# Reading a nanobody interface on VapC

The nanobody covers a surface of VapC, a bacterial tRNA(fMet)-specific endonuclease, made of helices and neighboring loops. Aromatic and aliphatic side chains lie there among polar groups that offer hydrogen bonds. All structures and outcomes here come from a structural model and are plausible predictions, untested by experiment.

Target sequence: MISALIDTHAFVWFLTDDPQLSSPAHAFIYDHWRQGNLLAVSAISIVEIVYLEEKGRIPSGFVSSVVTLFSEHWQFPFVLVPLDMSILQILPQIPRTSVPDMPDRIIVATAKALDVPLVTKDQNIHQSGLVPVIW

Starting nanobody: QVQLVESGGGLVQAGGSLRLSCAASGFTENIFAMHWYRQAPGKEREWVAAIFTRGDITHYADSVKGRFTISRDNAKNTVYLQMNSLKPEDTAVYYCNVQLFGGGSDGGNYWGQGTQVTVSS

Co-folded model of the target and the binder:
Amino acid sequence: MISALIDTHAFVWFLTDDPQLSSPAHAFIYDHWRQGNLLAVSAISIVEIVYLEEKGRIPSGFVSSVVTLFSEHWQFPFVLVPLDMSILQILPQIPRTSVPDMPDRIIVATAKALDVPLVTKDQNIHQSGLVPVIW
Amino acid sequence: QVQLVESGGGLVQAGGSLRLSCAASGFTENIFAMHWYRQAPGKEREWVAAIFTRGDITHYADSVKGRFTISRDNAKNTVYLQMNSLKPEDTAVYYCNVQLFGGGSDGGNYWGQGTQVTVSS
């Protein structure tokens, strides 16, 4: 049972212990992890992380570390959600006027398809009302 | 230089206890997790326990649940494995592993040299 979808920056900030992750978002992630609940990350977030590393915005080796986490047998609370037709059918319902960035549209569509809140700092997504948000 | 030094291994009778330590030094990045793994002769290395940097979240392999406790001393940058009710099948070389995001080889994983634990029947 998936409790929320975590957007790209929140996921990176969680993994690196970055204080830009808000205290409520941090508490939410840890509380659900302690309870044995699953948290989703979109496959598009992994694509974004690849680009962030190539641009030097996150340390080299970060992508390799993330791939290892999703491949390990021990109980990591994040599950990777692929971009499939069930999500793509919802994507047209996410207006570009509210969410202009393609990865963000995919992430919002994924949260909507899963019927879960989205952990995100993005004020455009917060103001859109498209999905419940946590920050 | 990054260093991981395990200690505390030895010979112990079944039902006994040992406490392993792993002192970590030279890390400049935030550590996401610290792990213990073990490898018995002729077997693949297996995961034993994990402790995550931000809190008291710990996880254990089913084979050690209730007998082993992982803990951390942040001031000494040291992780411990308290092993109680030891069984002969716990005999292995125990390895400390540090996991971080970015830097280093092997996906940000760093390994110690291991400490031998031998449990006699």
């Amino acid at each position: 049972m998936i409790s929320a979808l975590i957007d790209t920056h929140a996921f990176v900030w969680f993994l690196t212990d970055d204080p830009q992750l808000s205290s409520p978002a941090h508490a939410f992630i840890y509380d659900h992890w302690r309870q044995g609940n699953l948290l989703a990350v979109s496959a598009i977030s992994i694509v974004e992380i690849v680009y962030l590393e190539e641009k030097g915005r996150i340390p080299s080796g970060f992508v390799s570390s993330v791939v290892t986490l999703f491949s390990e047998h021990w109980q990591f609370p994040f599950v990777l959600v692929p971009l499939d037709m069930s999500i793509l059918q919802i994507l047209p319902q996410i207006p570009r006027t509210s969410v202009p960035d393609m990865p963000d549209r995919i992430i919002v569509a994924t949260a909507k398809a899963l019927d879960v809140p989205l952990v995100t700092k993005d004020q455009n997504i917060h103001q859109s009302g498209l999905v419940p948000v946590i920050w | 230089q990054v260093q991981l030094v395990e200690s505390g291994g030895g010979l112990v009778q079944a039902g006994g206890s040992l406490r392993l330590s792993c002192a970590a030094s030279g890390f400049t990045e935030n550590i996401f997790a610290m792990h213990w793994y073990r490898q018995a002769p002729g077997k693949e290395r297996e995961w034993v326990a994990a402790i995550f940097t931000r809190g008291d979240i710990t996880h254990y392999a089913d084979s050690v649940k209730g007998r082993f406790t992982i803990s951390r001393d942040n001031a000494k940058n040291t992780v411990y494995l308290q092993m109680n009710s030891l069984k002969p099948e716990d005999t292995a070389v125990y390895y400390c592993n540090v996991q971080l995001f970015g830097g280093g080889s092997d996906g940000g994983n760093y390994w110690g040299q291991g400490t031998q634990v031998t449990v006699s029947s």

Numbering runs sequentially along each chain, without an antibody numbering scheme. Every substitution is in the binder, and each variant is built on and compared with the running best, initially the starting nanobody.

## 1. D56->G

Binder D56, in CDR2, only grazes target R34. What does D56->G do?

Prediction: Predicted binding is essentially unchanged, and the starting design stays. G56 makes no steady contact, suggesting that the aspartate contributes little in this setting.

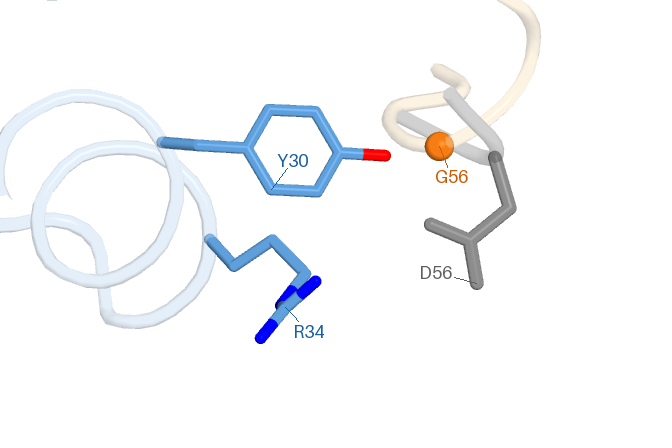
D56->G near target Y30 and R34, with the old side chain gray, the new one orange and target residues blue. These views use one predicted model apiece and draw its polar contacts as dashes; the text follows the consensus of the predictions, so the two can differ.

## 2. Q99->F

In CDR3, Q99 brushes target T68, L69 and W74. How does Q99->F compare?

Prediction: It ranks better and becomes the running best. F99 packs against all of these and target S65, while the backbone hydrogen bond from binder G107 moves from S65 to T68. The ring probably fills a largely nonpolar patch that glutamine covers poorly.

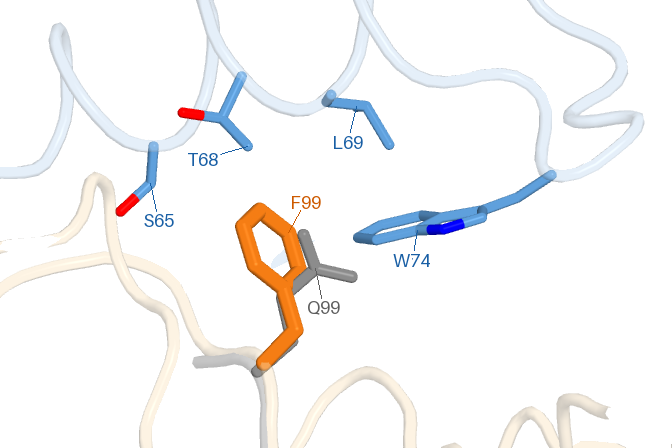
Q99->F with target S65, T68, L69 and W74.

## 3. F52->G

F52, in CDR2, rests against target W33. What follows from F52->G?

Prediction: The variant is far inferior by the score and is dropped. The model finds no reliable placement for the binder, which suggests that the ring against W33 helps anchor it.

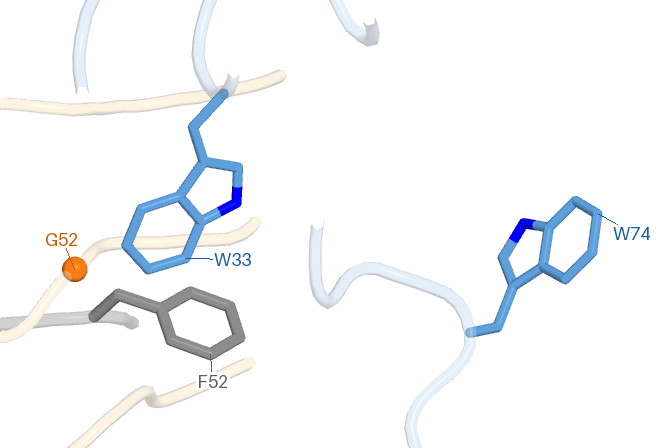
F52->G with target W33 and W74.

## 4. F99->G

Binder F99 contacts target S65, T68, L69 and W74. How does F99->G fare?

Prediction: It ranks far worse, with no dependable binding arrangement, so F99 stays. Phenylalanine outranks both glutamine and glycine, implying that this site rewards nonpolar bulk.

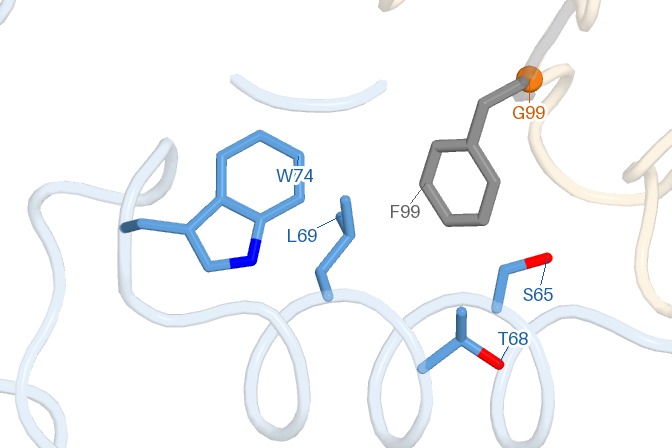
F99->G with target S65, T68, L69 and W74.

## 5. R54->G

R54, in CDR2, lies against target D17 and forms a salt bridge with it. What is the effect of R54->G?

Prediction: The calculation favors it, making it the running best. G54 only skims target H26 and Y30, so contacts do not explain the gain. An exposed salt bridge may be worth little, and glycine may let the loop turn more easily.

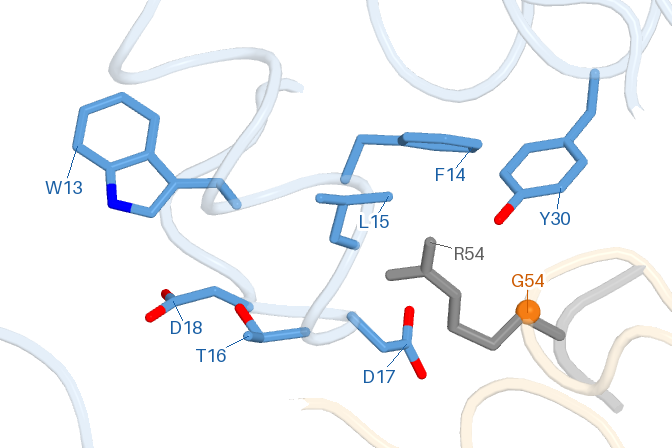
R54->G with target residues including L15, T16, D17 and Y30.

## 6. F52->Y + G54->K + G102->I

Binder F52 packs against target W33, G54 grazes H26 and Y30, and the backbone of G102, in CDR3, hydrogen-bonds to S65. What does F52->Y + G54->K + G102->I do?

Prediction: Predicted binding is reduced, and the set is discarded. Y52 keeps W33 and hydrogen-bonds to the target's W74 backbone, K54 meets Y30, and I102 trades the S65 bond for packing against T16 and P59. Binder N30 and Y60 also lose hydrogen bonds. Replacing loop glycines may be costly, but no substitution can be singled out.

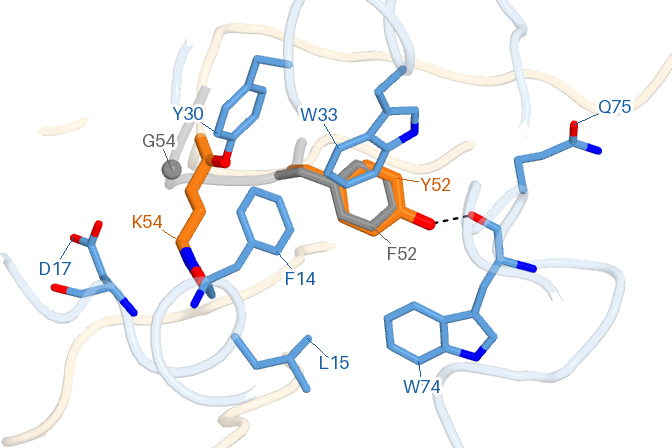
F52->Y + G54->K with target residues including D17, Y30, W33 and W74.

## 7. G54->K + D56->G + F99->Q

Binder G54 is barely in contact, D56 has no steady partner, and F99 covers target S65, T68, L69 and W74. Where does G54->K + D56->G + F99->Q rank?

Prediction: Far worse, so the running best stands. K54 forms a salt bridge with target D17 and contacts H26 and Y30, G56 has no partner, and Q99 merely brushes L69. Given variant 2, losing the ring is a likely contributor, though the effects are not separated here.

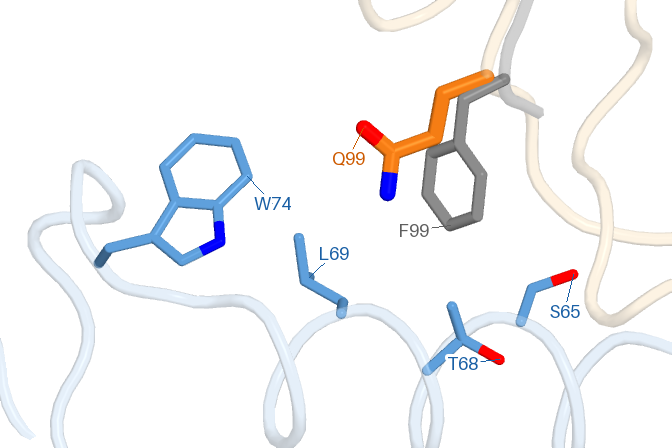
F99->Q with target S65, T68, L69 and W74.

## 8. F32->L + F101->L + G108->N

F32, in CDR1, contacts target F14, L15 and F76. In CDR3, F101 sits among target L15, F62, S65, V66 and L69, and G108 grazes S65. How does F32->L + F101->L + G108->N perform?

Prediction: It is strongly disfavored by the calculation and set aside. L32 reaches target L15 and L69, L101 keeps only L15 and F62, and N108 hydrogen-bonds to S65 and T68. The new polar bonds seem not to repay the lost aromatic packing, although each substitution's share is unknown.

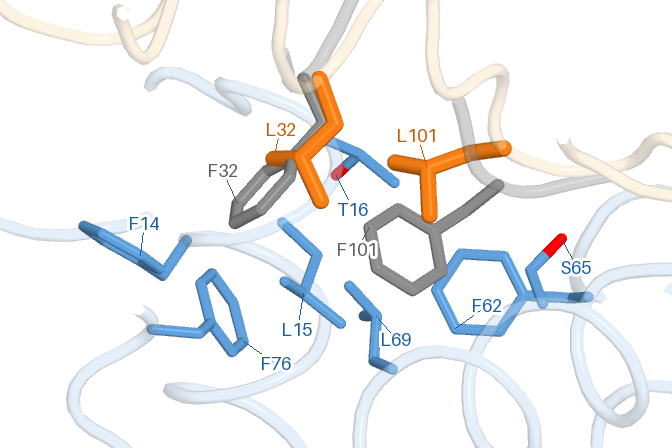
F32->L + F101->L with target residues including F14, L15, F62, L69 and F76.

## 9. A33->T + F52->Y + N109->K

A33, in CDR1, has no steady contact, F52 leans on target W33, and N109, in CDR3, lightly touches target T68 and W74. What comes of A33->T + F52->Y + N109->K?

Prediction: The combination is superior by the score, and all three carry forward. Y52 packs against target F14, Y30 and W33 and hydrogen-bonds to H26, while T33 grazes F76 and K109 grazes T68. Tyrosine is a plausible contributor, but it also appears in the lower-ranked variant 6 and is never tested alone.

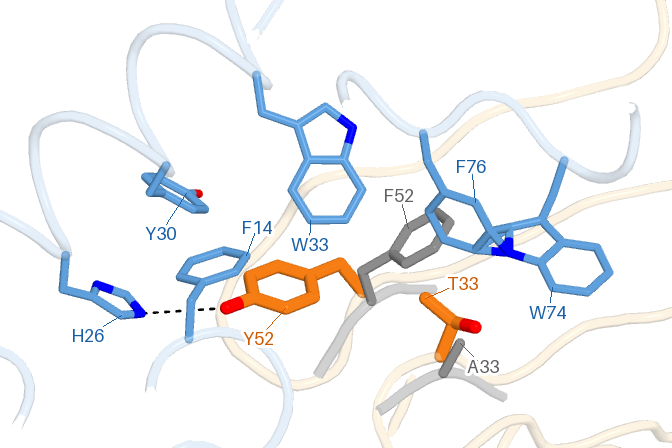
A33->T + F52->Y with target residues including F14, H26, Y30, W33 and F76.

## 10. G55->Y

G55, in CDR2, just reaches target Y30. How does G55->Y compare?

Prediction: It ranks worse, and G55 remains. Y55 packs against target F14, H26, I29, Y30 and W33, but binder F32 loses W33, and binder Y52 and D56 lose contacts with Y30. The added ring may displace its neighbors or strain a turn suited to glycine.

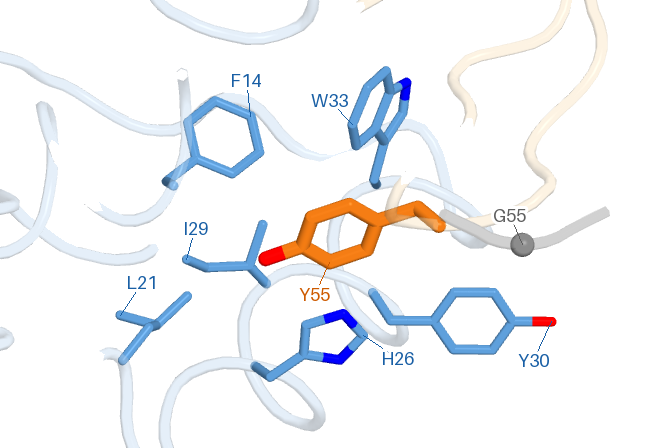
G55->Y with target residues including F14, H26, I29, Y30 and W33.

## 11. F101->L

Binder F101 nestles among target L15, F62, S65, V66 and L69. What does F101->L do alone?

Prediction: Predicted binding is greatly reduced, so F101 stays. L101 retains L15, F62 and S65 but loses V66 and L69. Leucine is hydrophobic yet apparently too small for this pocket, which could account for much of the result in variant 8.

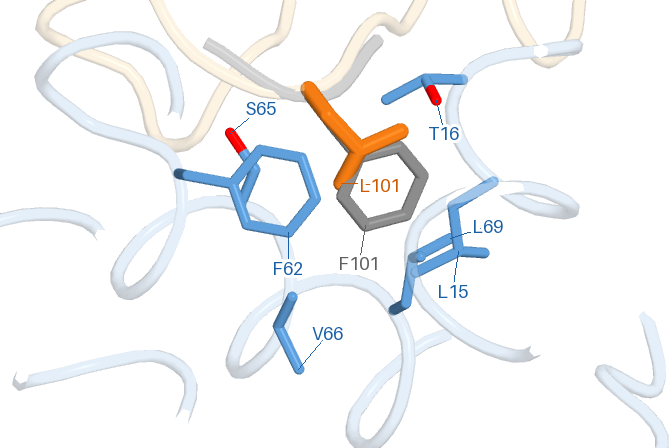
F101->L with target residues including L15, F62, S65, V66 and L69.

## 12. D56->G

Binder D56 now hydrogen-bonds to target Y30 through both backbone and side chain. What does D56->G do in this setting?

Prediction: Predicted binding is improved, giving a new running best. G56 has no steady contact, but the backbone of binder G55 bonds to Y30, and binder Y37 and H59 regain hydrogen bonds to target W74 and W33. The loop may settle more comfortably. The contrast with variant 1 suggests that a substitution's value depends on its surroundings.

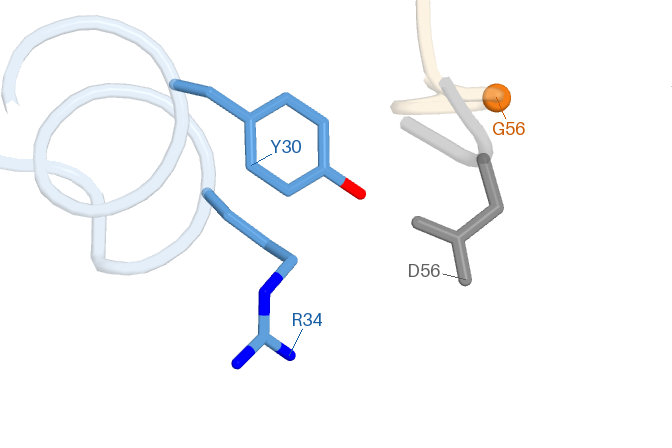
D56->G with target Y30 and R34.

## 13. F101->K

Binder F101 still occupies the pocket of target L15, F62, S65, V66 and L69. How does F101->K fare?

Prediction: It ranks far worse and is not kept. No trustworthy complex emerges, probably because lysine removes the ring and brings a charge into nonpolar surroundings.

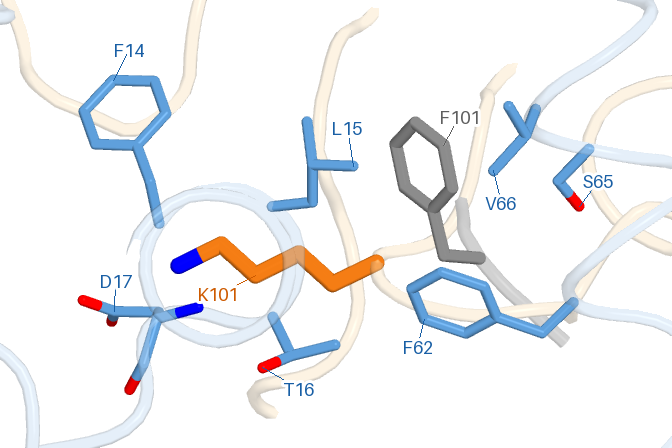
F101->K laid onto the earlier design's pose, with target residues including L15, F62, S65 and V66.

## 14. G107->A

The backbone of G107, in CDR3, hydrogen-bonds to target T68. What follows from G107->A?

Prediction: The calculation strongly disfavors it, and G107 stays. A107 touches target S64 instead, and binder Y37 and H59 lose their bonds to target W74 and W33. Even a methyl group may prevent the loop from lying close to the helix.

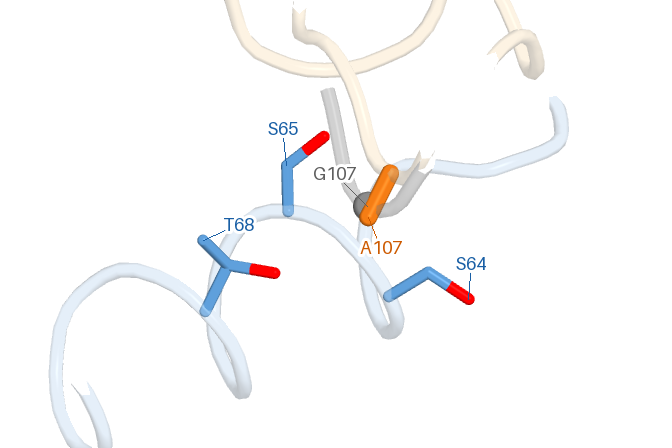
G107->A with target S64, S65 and T68.

## 15. G55->S

The backbone of binder G55 hydrogen-bonds to target Y30. Where does G55->S rank?

Prediction: It is inferior by the score and is dropped. S55 packs against Y30 and its backbone bonds to target R34, while binder F32 loses W33 and Y52 loses F14. Since both serine and tyrosine rank below glycine, backbone freedom may matter most here.

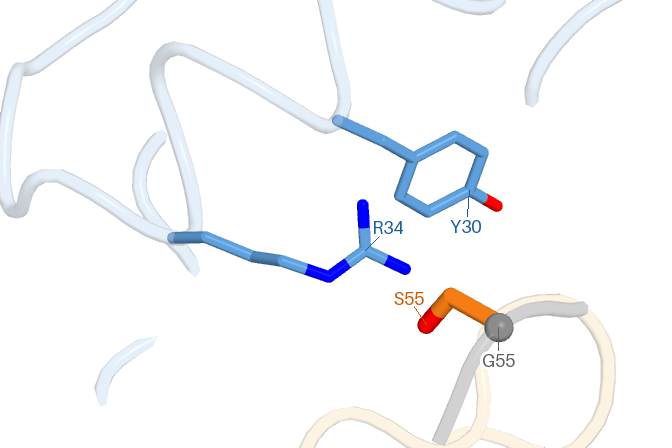
G55->S with target Y30 and R34.

## The best design

Variant 12 is the overall best. It carries A33->T + F52->Y + R54->G + D56->G + Q99->F + N109->K and ranks far better than the start, with a confidently predicted interface.

Final nanobody: QVQLVESGGGLVQAGGSLRLSCAASGFTENIFTMHWYRQAPGKEREWVAAIYTGGGITHYADSVKGRFTISRDNAKNTVYLQMNSLKPEDTAVYYCNVFLFGGGSDGGKYWGQGTQVTVSS

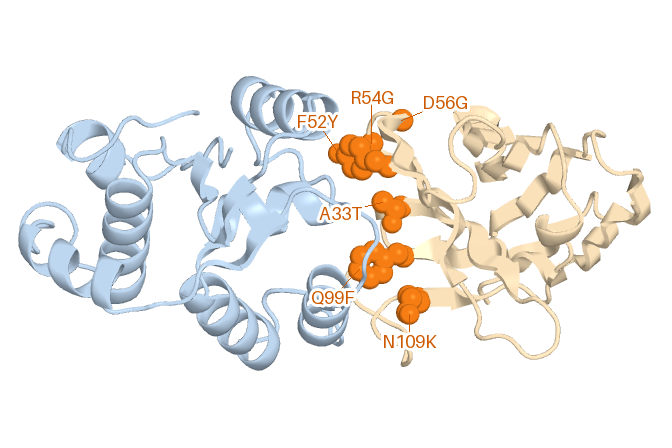
The final complex, with the target pale blue, the binder pale orange and side chains that differ from the start as orange spheres.

## What this target wants

The predictions favor aromatic anchors: binder F101 in the pocket around target L15, F62, V66 and L69, F99 against target L69 and W74, and a ring at binder position 52 against target W33. Binder F32 adds packing against target F14, L15 and W33, though it is never varied alone.

Around these anchors, the predictions favor glycine at binder positions 54, 55 and 107, and at 56 in the final setting. CDR3 backbone hydrogen bonds reach target S60, S65 and T68. Binder H35, Y37, W47 and H59, all unvaried, cover the target's W74 to F76 stretch.

The calculation argues against shrinking the anchors, putting a charge at binder position 101, or adding side chains at 55 or 107. Extra contacts or salt bridges alone do not ensure better predicted binding.